Interviewer: The target is the plasmid stabilization system protein ParE, from Bacteroidota: MAREIVWTKRASNSFRRITNYLEYEFGEKTTRNFILRTFNVIDLLKANPEMGTIESFELGIFGFLITKHNRLFYRFSQLELILLNFFDTRSQRPKF

The starting binder is a nanobody, numbered sequentially rather than by an antibody scheme: EVQLVESGGGLVQAGGSLRLSCVASGITISSDVLAWYRQPPGNERDWVATIFKSTIVYADSVKGRFTVSRDNAKNTLYLQMNSLEPEDTATYYCWDVSRRIWGQGTLVTVSS

This is the structural model for those sequences.
Amino acid sequence: MAREIVWTKRASNSFRRITNYLEYEFGEKTTRNFILRTFNVIDLLKANPEMGTIESFELGIFGFLITKHNRLFYRFSQLELILLNFFDTRSQRPKF
Amino acid sequence: EVQLVESGGGLVQAGGSLRLSCVASGITISSDVLAWYRQPPGNERDWVATIFKSTIVYADSVKGRFTVSRDNAKNTLYLQMNSLEPEDTATYYCWDVSRRIWGQGTLVTVSS
């Protein structure tokens, strides 16, 4: 059975914010790399969601490093891959 | 009403070409992150390509054969598919990442 990819509002908003920031501050090449890695990672996690790092065992939250500076937080079931947030790892606290 | 509507699918022989369209209504998509996905028969949706402003990225399986473009005046996203292979057979979906809206899909069948 195929897993559906579910983007939460928080994940869509944070992804948009990061892409705008990268384009403005670092230009097209950096933005391209971030977008490419993100979508490749989502496809990979759809099939193999346990590849990520457990970030909260109690809440079932996993993380996956998209680039050196950006981490995806997600949850999954047999039916869904739920994207929770994209986060800049230079921040002092992960937000999920 | 806000909608994304794909069109341009059909039956084509291997080696052929098709151009898909995704027309947005009720919203303006020019600054959104947009993606093409495809779902082969009996399989899950797979990522094809993503566009944000002038930045376009492709999955390895379609790179060099597929080209994404956007016509802001027509509020339309395009997928030009060349050198089609039977493995490209799928329902193709347009996805607005920023607004979390899927289109209904258009079927592409590539015969050998």

Where does it sit?

Designer: Mostly on the target's helices. CDR2 covers target T19 to E23 and T31 to F39, CDR1 meets target F15 and R16, and CDR3 reaches from target S12 to the strand residue W7. Framework W47 lies against target L36 and F39, while framework D46 forms a salt bridge with target K46. Every structure and binding verdict here comes from computation, not experiment.

Interviewer: Could A35G+F52L+K53R+R100Y boost binding?

Designer: No, it is predicted to reduce binding sharply. Binder F52 normally spans two target helices and R100 lies along target W7 to S12, while A35 and K53 contribute little contact. The candidate has no reliable pose, and no single mutation can be blamed.

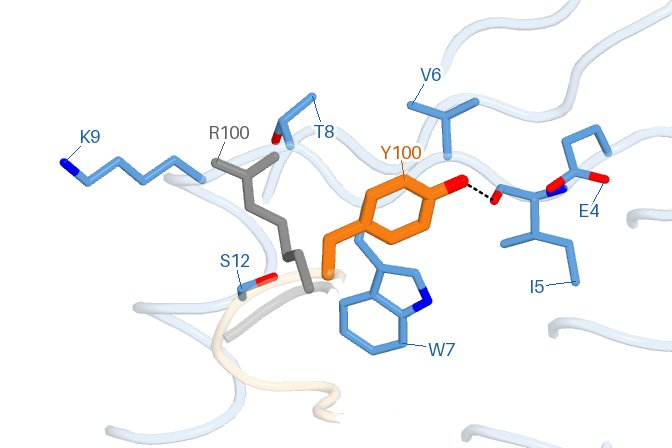
R100Y near target W7, T8, K9 and S12, with the old side chain gray, the new one orange and target residues blue. The close-ups each come from a single predicted structure, whose polar contacts are dashed; only those that persist from model to model count as bonds in the text.

Interviewer: V97S: good idea or bad idea?

Designer: Bad idea; predicted binding drops steeply. Valine in CDR3 rests on target W7 and makes a backbone hydrogen bond to target S12. The smaller, polar serine only grazes S12, and binder I56 loses its hydrogen bond to target R32.

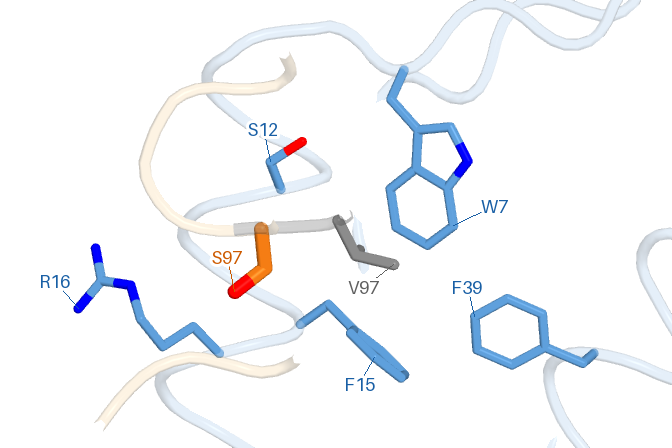
V97S beside target W7, S12 and F15.

Interviewer: What is the expected effect of R100W?

Designer: It is expected to diminish binding greatly. Arginine hydrogen-bonds to the backbone of target W7 and touches W7, T8, K9 and S12. Rigid, bulky tryptophan may be unable to follow that path; no dependable pose emerges.

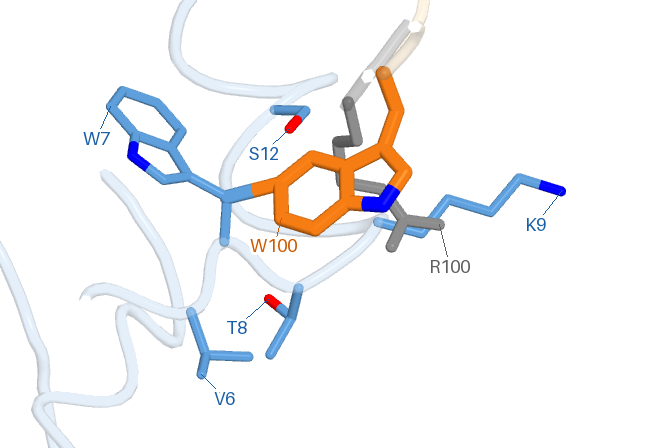
R100W beside target W7, T8, K9 and S12.

Interviewer: With S98N as the only difference, would binding remain the same?

Designer: No, it is predicted to increase. Serine in CDR3 only brushes target S12 and R16, whereas asparagine settles against R16, probably thanks to its longer reach. This becomes the best design so far.

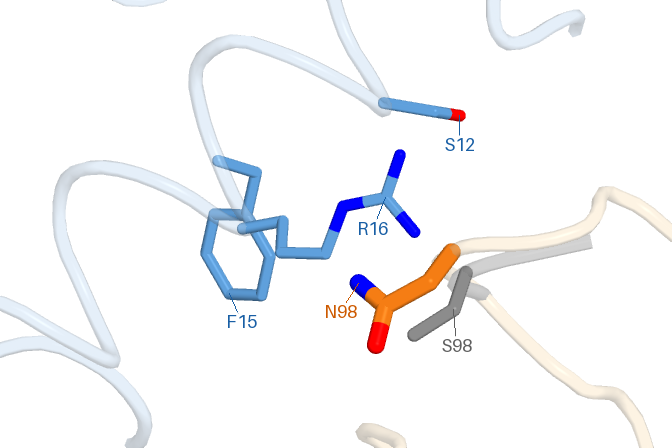
S98N near target S12, F15 and R16.

Interviewer: From there, which way does affinity move with R100K?

Designer: Far downward, in the prediction. Lysine keeps the charge and the hydrogen bond to target W7 but loses target T8 and K9. Positive charge alone apparently cannot replace arginine's broad, flat tip.

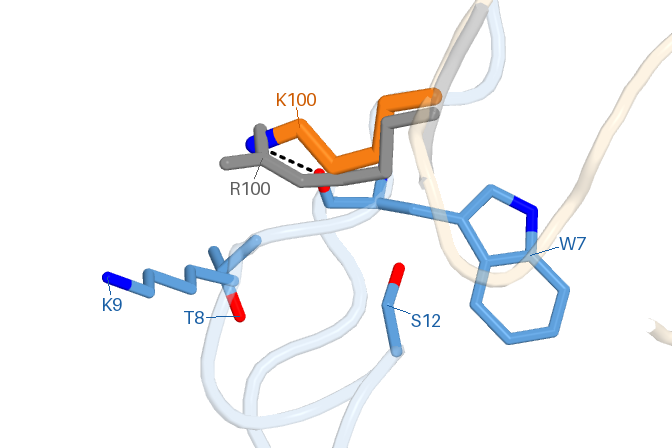
R100K with target W7, T8, K9 and S12.

Interviewer: Would R100T make the complex more or less stable?

Designer: Much less stable, as modelled. Threonine loses the hydrogen bond and only skims target W7 and S12, seemingly too short to cover what arginine does.

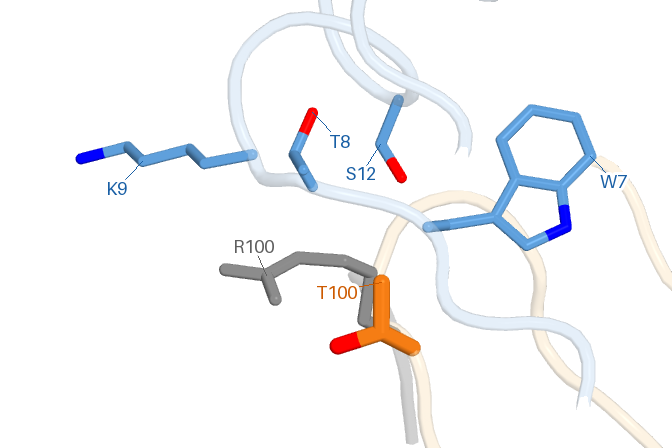
R100T near target W7, T8, K9 and S12.

Interviewer: Could R100N strengthen binding?

Designer: No, predicted binding falls sharply. Asparagine can donate hydrogen bonds but may lack the reach to target W7's backbone. Without a trustworthy pose, that remains a guess.

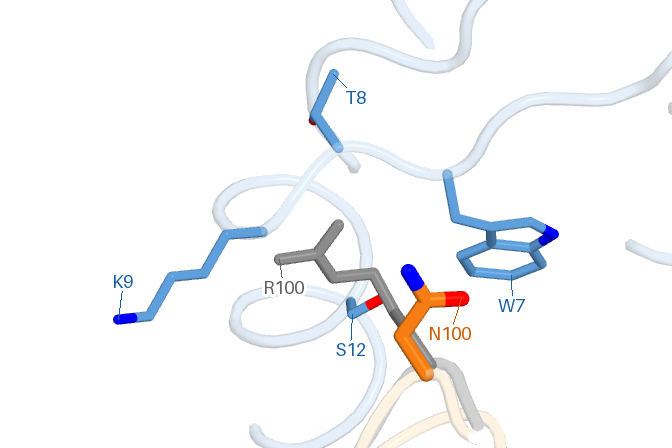
R100N laid onto the earlier design's pose, by target W7, T8, K9 and S12.

Interviewer: Is V33F a good or bad idea?

Designer: Bad; computed binding drops a long way. Valine in CDR1 touches only target F15, while phenylalanine adds R16, T19 and I35, and new hydrogen bonds appear nearby. However, binder F52 loses target T31 and I35, so the added ring may crowd a useful neighbour.

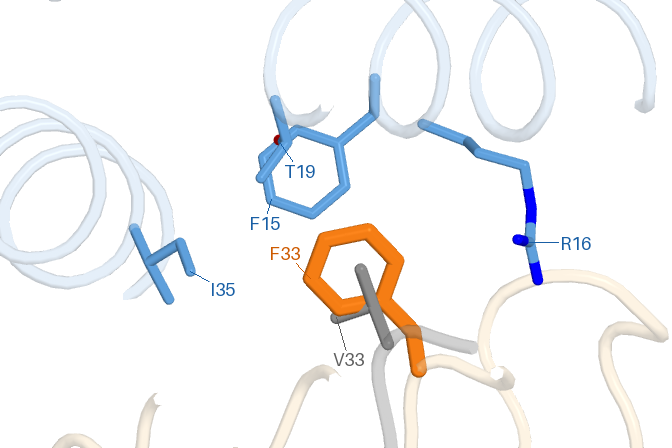
V33F among target F15, R16, T19 and I35.

Interviewer: What should I expect from F52W+T55I+V97L+R100L?

Designer: It is expected to enhance binding, and becomes the best design so far. In CDR2, W52 keeps phenylalanine's partners, and I55 extends from target R32 to E28 and T31. In CDR3, L97 keeps target W7, F15 and the backbone hydrogen bond, and now also presses against S12 and R16. Binder W95 gains target F39, while L100 loses arginine's hydrogen bond and touches only target W7. Wider nonpolar packing may outweigh that loss, but this candidate cannot separate the contributions.

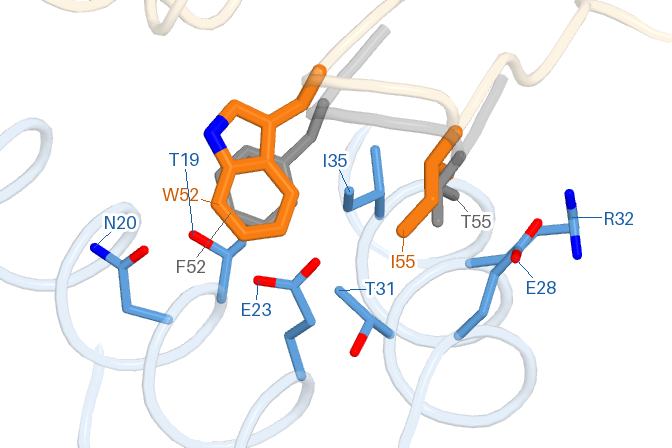
F52W+T55I with target T19, N20, E23, E28, T31, R32 and I35.

Interviewer: If L100F were the only change to that design, would binding stay the same?

Designer: No, it is predicted to decrease. Phenylalanine adds target T8, K9 and S12 to leucine's contact with W7, but binder L97 loses target R16. The ring may gain its contacts by shifting the rest of the loop.

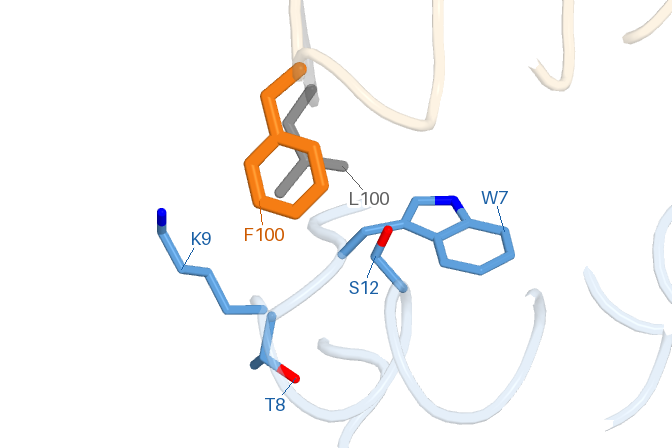
L100F beside target W7, T8, K9 and S12.

Interviewer: Where does affinity go with S30A+V33I+W52F+K53R?

Designer: Essentially nowhere, by prediction, so these are not kept. Binder position 30 stays off the interface, I33 adds target R16 and T19, and F52 touches the same residues as tryptophan. R53 retains lysine's salt bridge to target E23 and adds a hydrogen bond to target N20. The extra contacts bring no evident gain, though opposing effects could cancel.

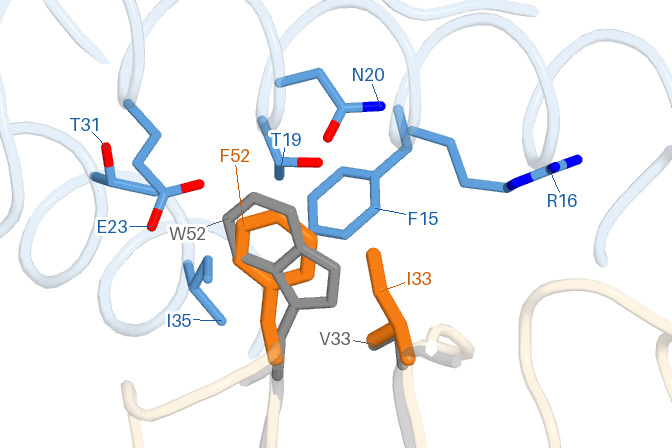
V33I+W52F near target F15, R16, T19, N20, E23, T31 and I35.

Interviewer: With L97D, is the complex more or less stable?

Designer: Far less stable in the model, with no credible pose. Leucine lies against the rings of target W7 and F15, where burying aspartate's charge would probably be costly.

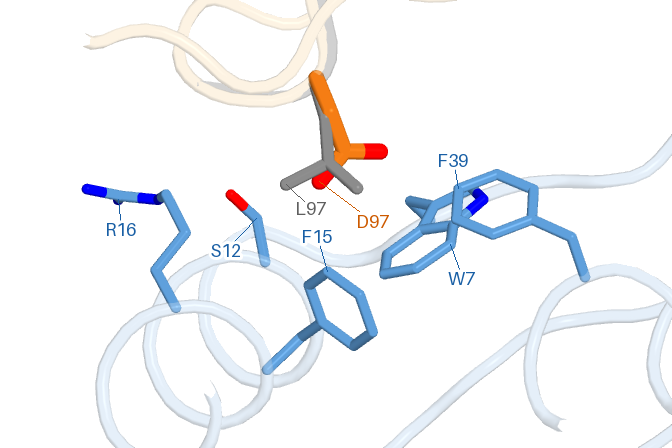
L97D laid onto the earlier design's pose, by target W7, S12, F15 and R16.

Interviewer: Could I56T improve binding?

Designer: No, predicted binding stays about level, and isoleucine remains. A glancing contact from this CDR2 position to target R32 becomes a backbone hydrogen bond, and binder K53 leans onto target E23. Binder V57 loses target I35, perhaps offsetting those gains.

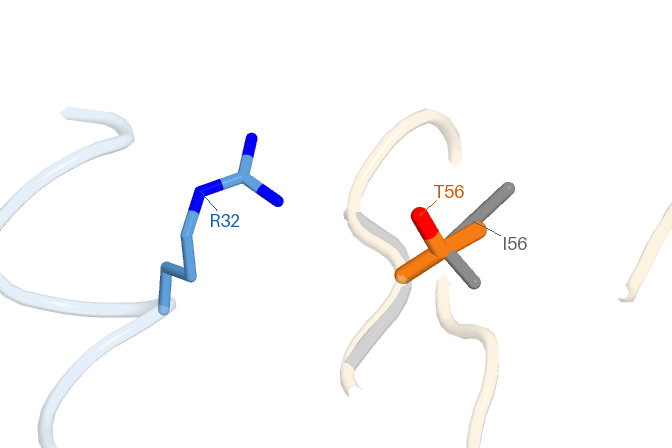
I56T beside target R32.

Interviewer: And I55T, good idea or bad?

Designer: Bad; modelled affinity drops. Returning to threonine keeps target R32 but gives up E28 and T31. This isolates a benefit of isoleucine, which probably packs against the carbon portions of those polar side chains.

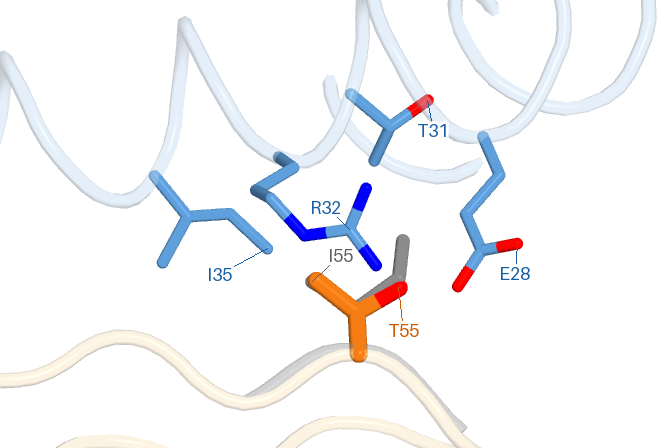
I55T with target E28, T31, R32 and I35.

Interviewer: Briefly, what is the expected effect of L97S?

Designer: It is expected to weaken binding. The backbone hydrogen bond to target S12 survives, but packing against W7, S12, F15 and R16 disappears, suggesting that the nonpolar side chain matters in its own right.

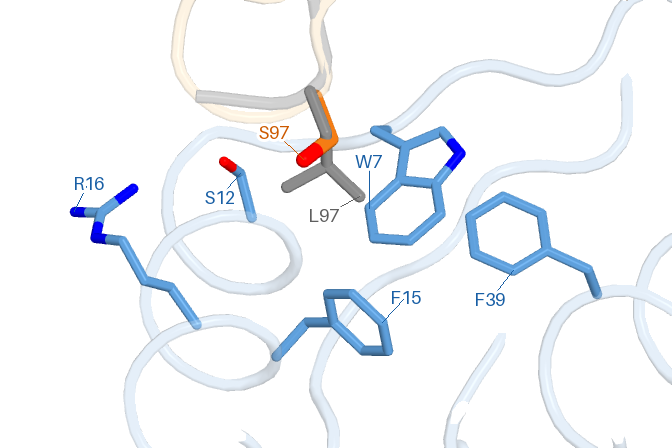
L97S near target W7, S12, F15 and R16.

Interviewer: Would binding be unchanged with L97E alone?

Designer: No, it is predicted to decrease greatly. The binder adopts a different pose, with E97 meeting target T53, F64 and L65 and forming a salt bridge to target R71. As with aspartate, the charge probably suits the original aromatic patch poorly.

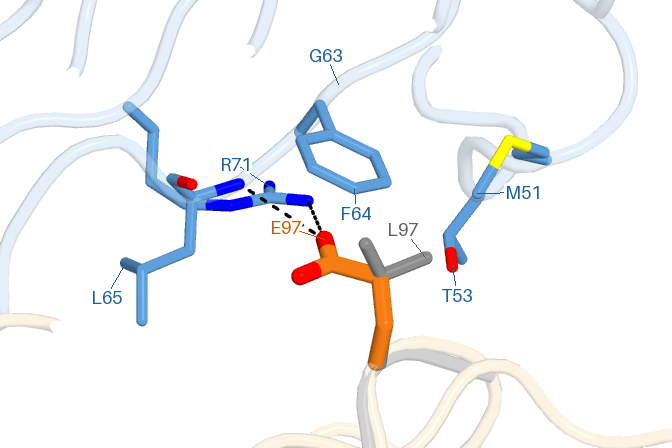
L97E with the old binder laid onto the new pose, near target T53, F64, L65 and R71.

Interviewer: Which direction does affinity take with T50D+Y58A+L97M+N98Y?

Designer: Steeply downward, as computed, and no convincing pose remains. Binder T50 normally sits against target I35 and F39, an unpromising place for a charge. But L97's packing, N98's contact with target R16 and Y58's light touch on target L36 are also at stake, so the cause is unresolved.

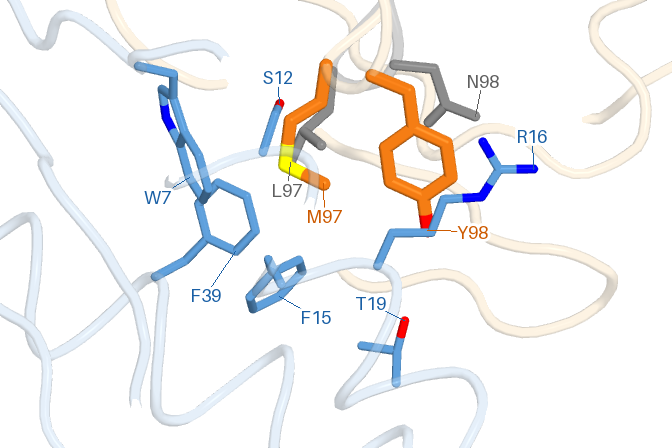
L97M+N98Y near target W7, S12, F15 and R16.

Interviewer: Would K53S+I55V+Y58K+N98S leave the complex more or less stable?

Designer: Less stable, by prediction. Binder S53 loses the salt bridge to target E23, V55 trades target T31 for I35, and W95 loses target F39. Binder K58 still grazes target L36, and S98 still meets target R16. Any of the losses could contribute.

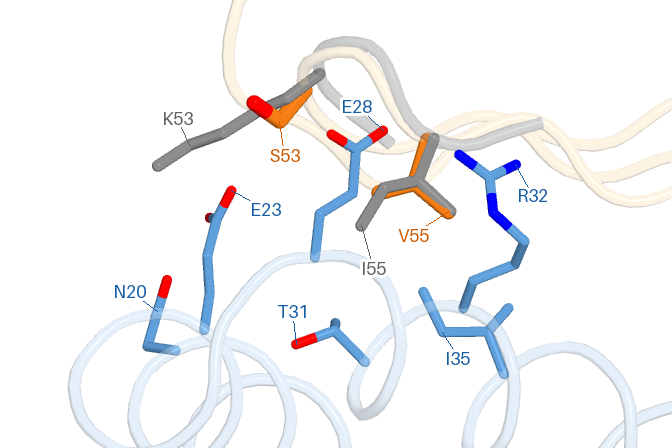
K53S+I55V with target N20, E23, E28, T31, R32 and I35.

Interviewer: Which design is best overall?

Designer: The one carrying F52W+T55I+V97L+S98N+R100L, predicted to bind far better than the start, with a confidently modelled interface: EVQLVESGGGLVQAGGSLRLSCVASGITISSDVLAWYRQPPGNERDWVATIWKSIIVYADSVKGRFTVSRDNAKNTLYLQMNSLEPEDTATYYCWDLNRLIWGQGTLVTVSS

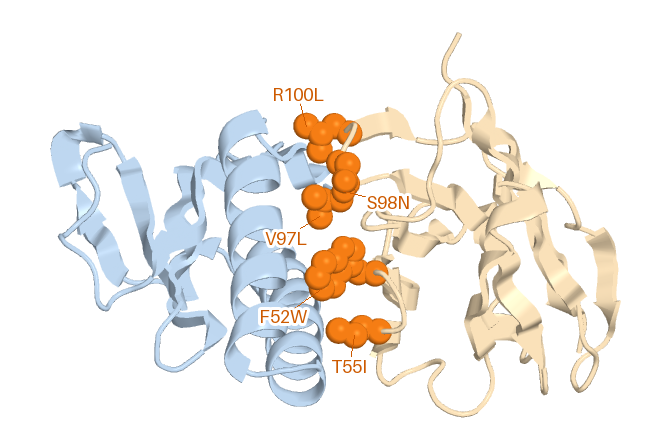
The whole final complex, target pale blue and binder pale orange, with side chains that differ from the start as orange spheres.

Interviewer: What does this target want from a binder?

Designer: The predictions favor well-fitted nonpolar side chains: leucine at binder position 97 against target W7 and F15, and isoleucine at 55 against target E28, T31 and R32. They also favor asparagine at 98 beside target R16. The best-ranked designs have an aromatic ring at 52 and a positive residue at 53 facing target E23. Binder W47, T50, V57 and W95 cover the hydrophobic surface around target I35, L36 and F39, while binder E44 and D46 pair with target K46, though no candidate tests these individually.

Position 100 is delicate: every lone replacement of arginine fares much worse, yet leucine works alongside other mutations and beats phenylalanine. The predictions argue against serine or acidic residues at 97 and against phenylalanine at 33 or 100, where extra contacts seem to come at a neighbour's expense.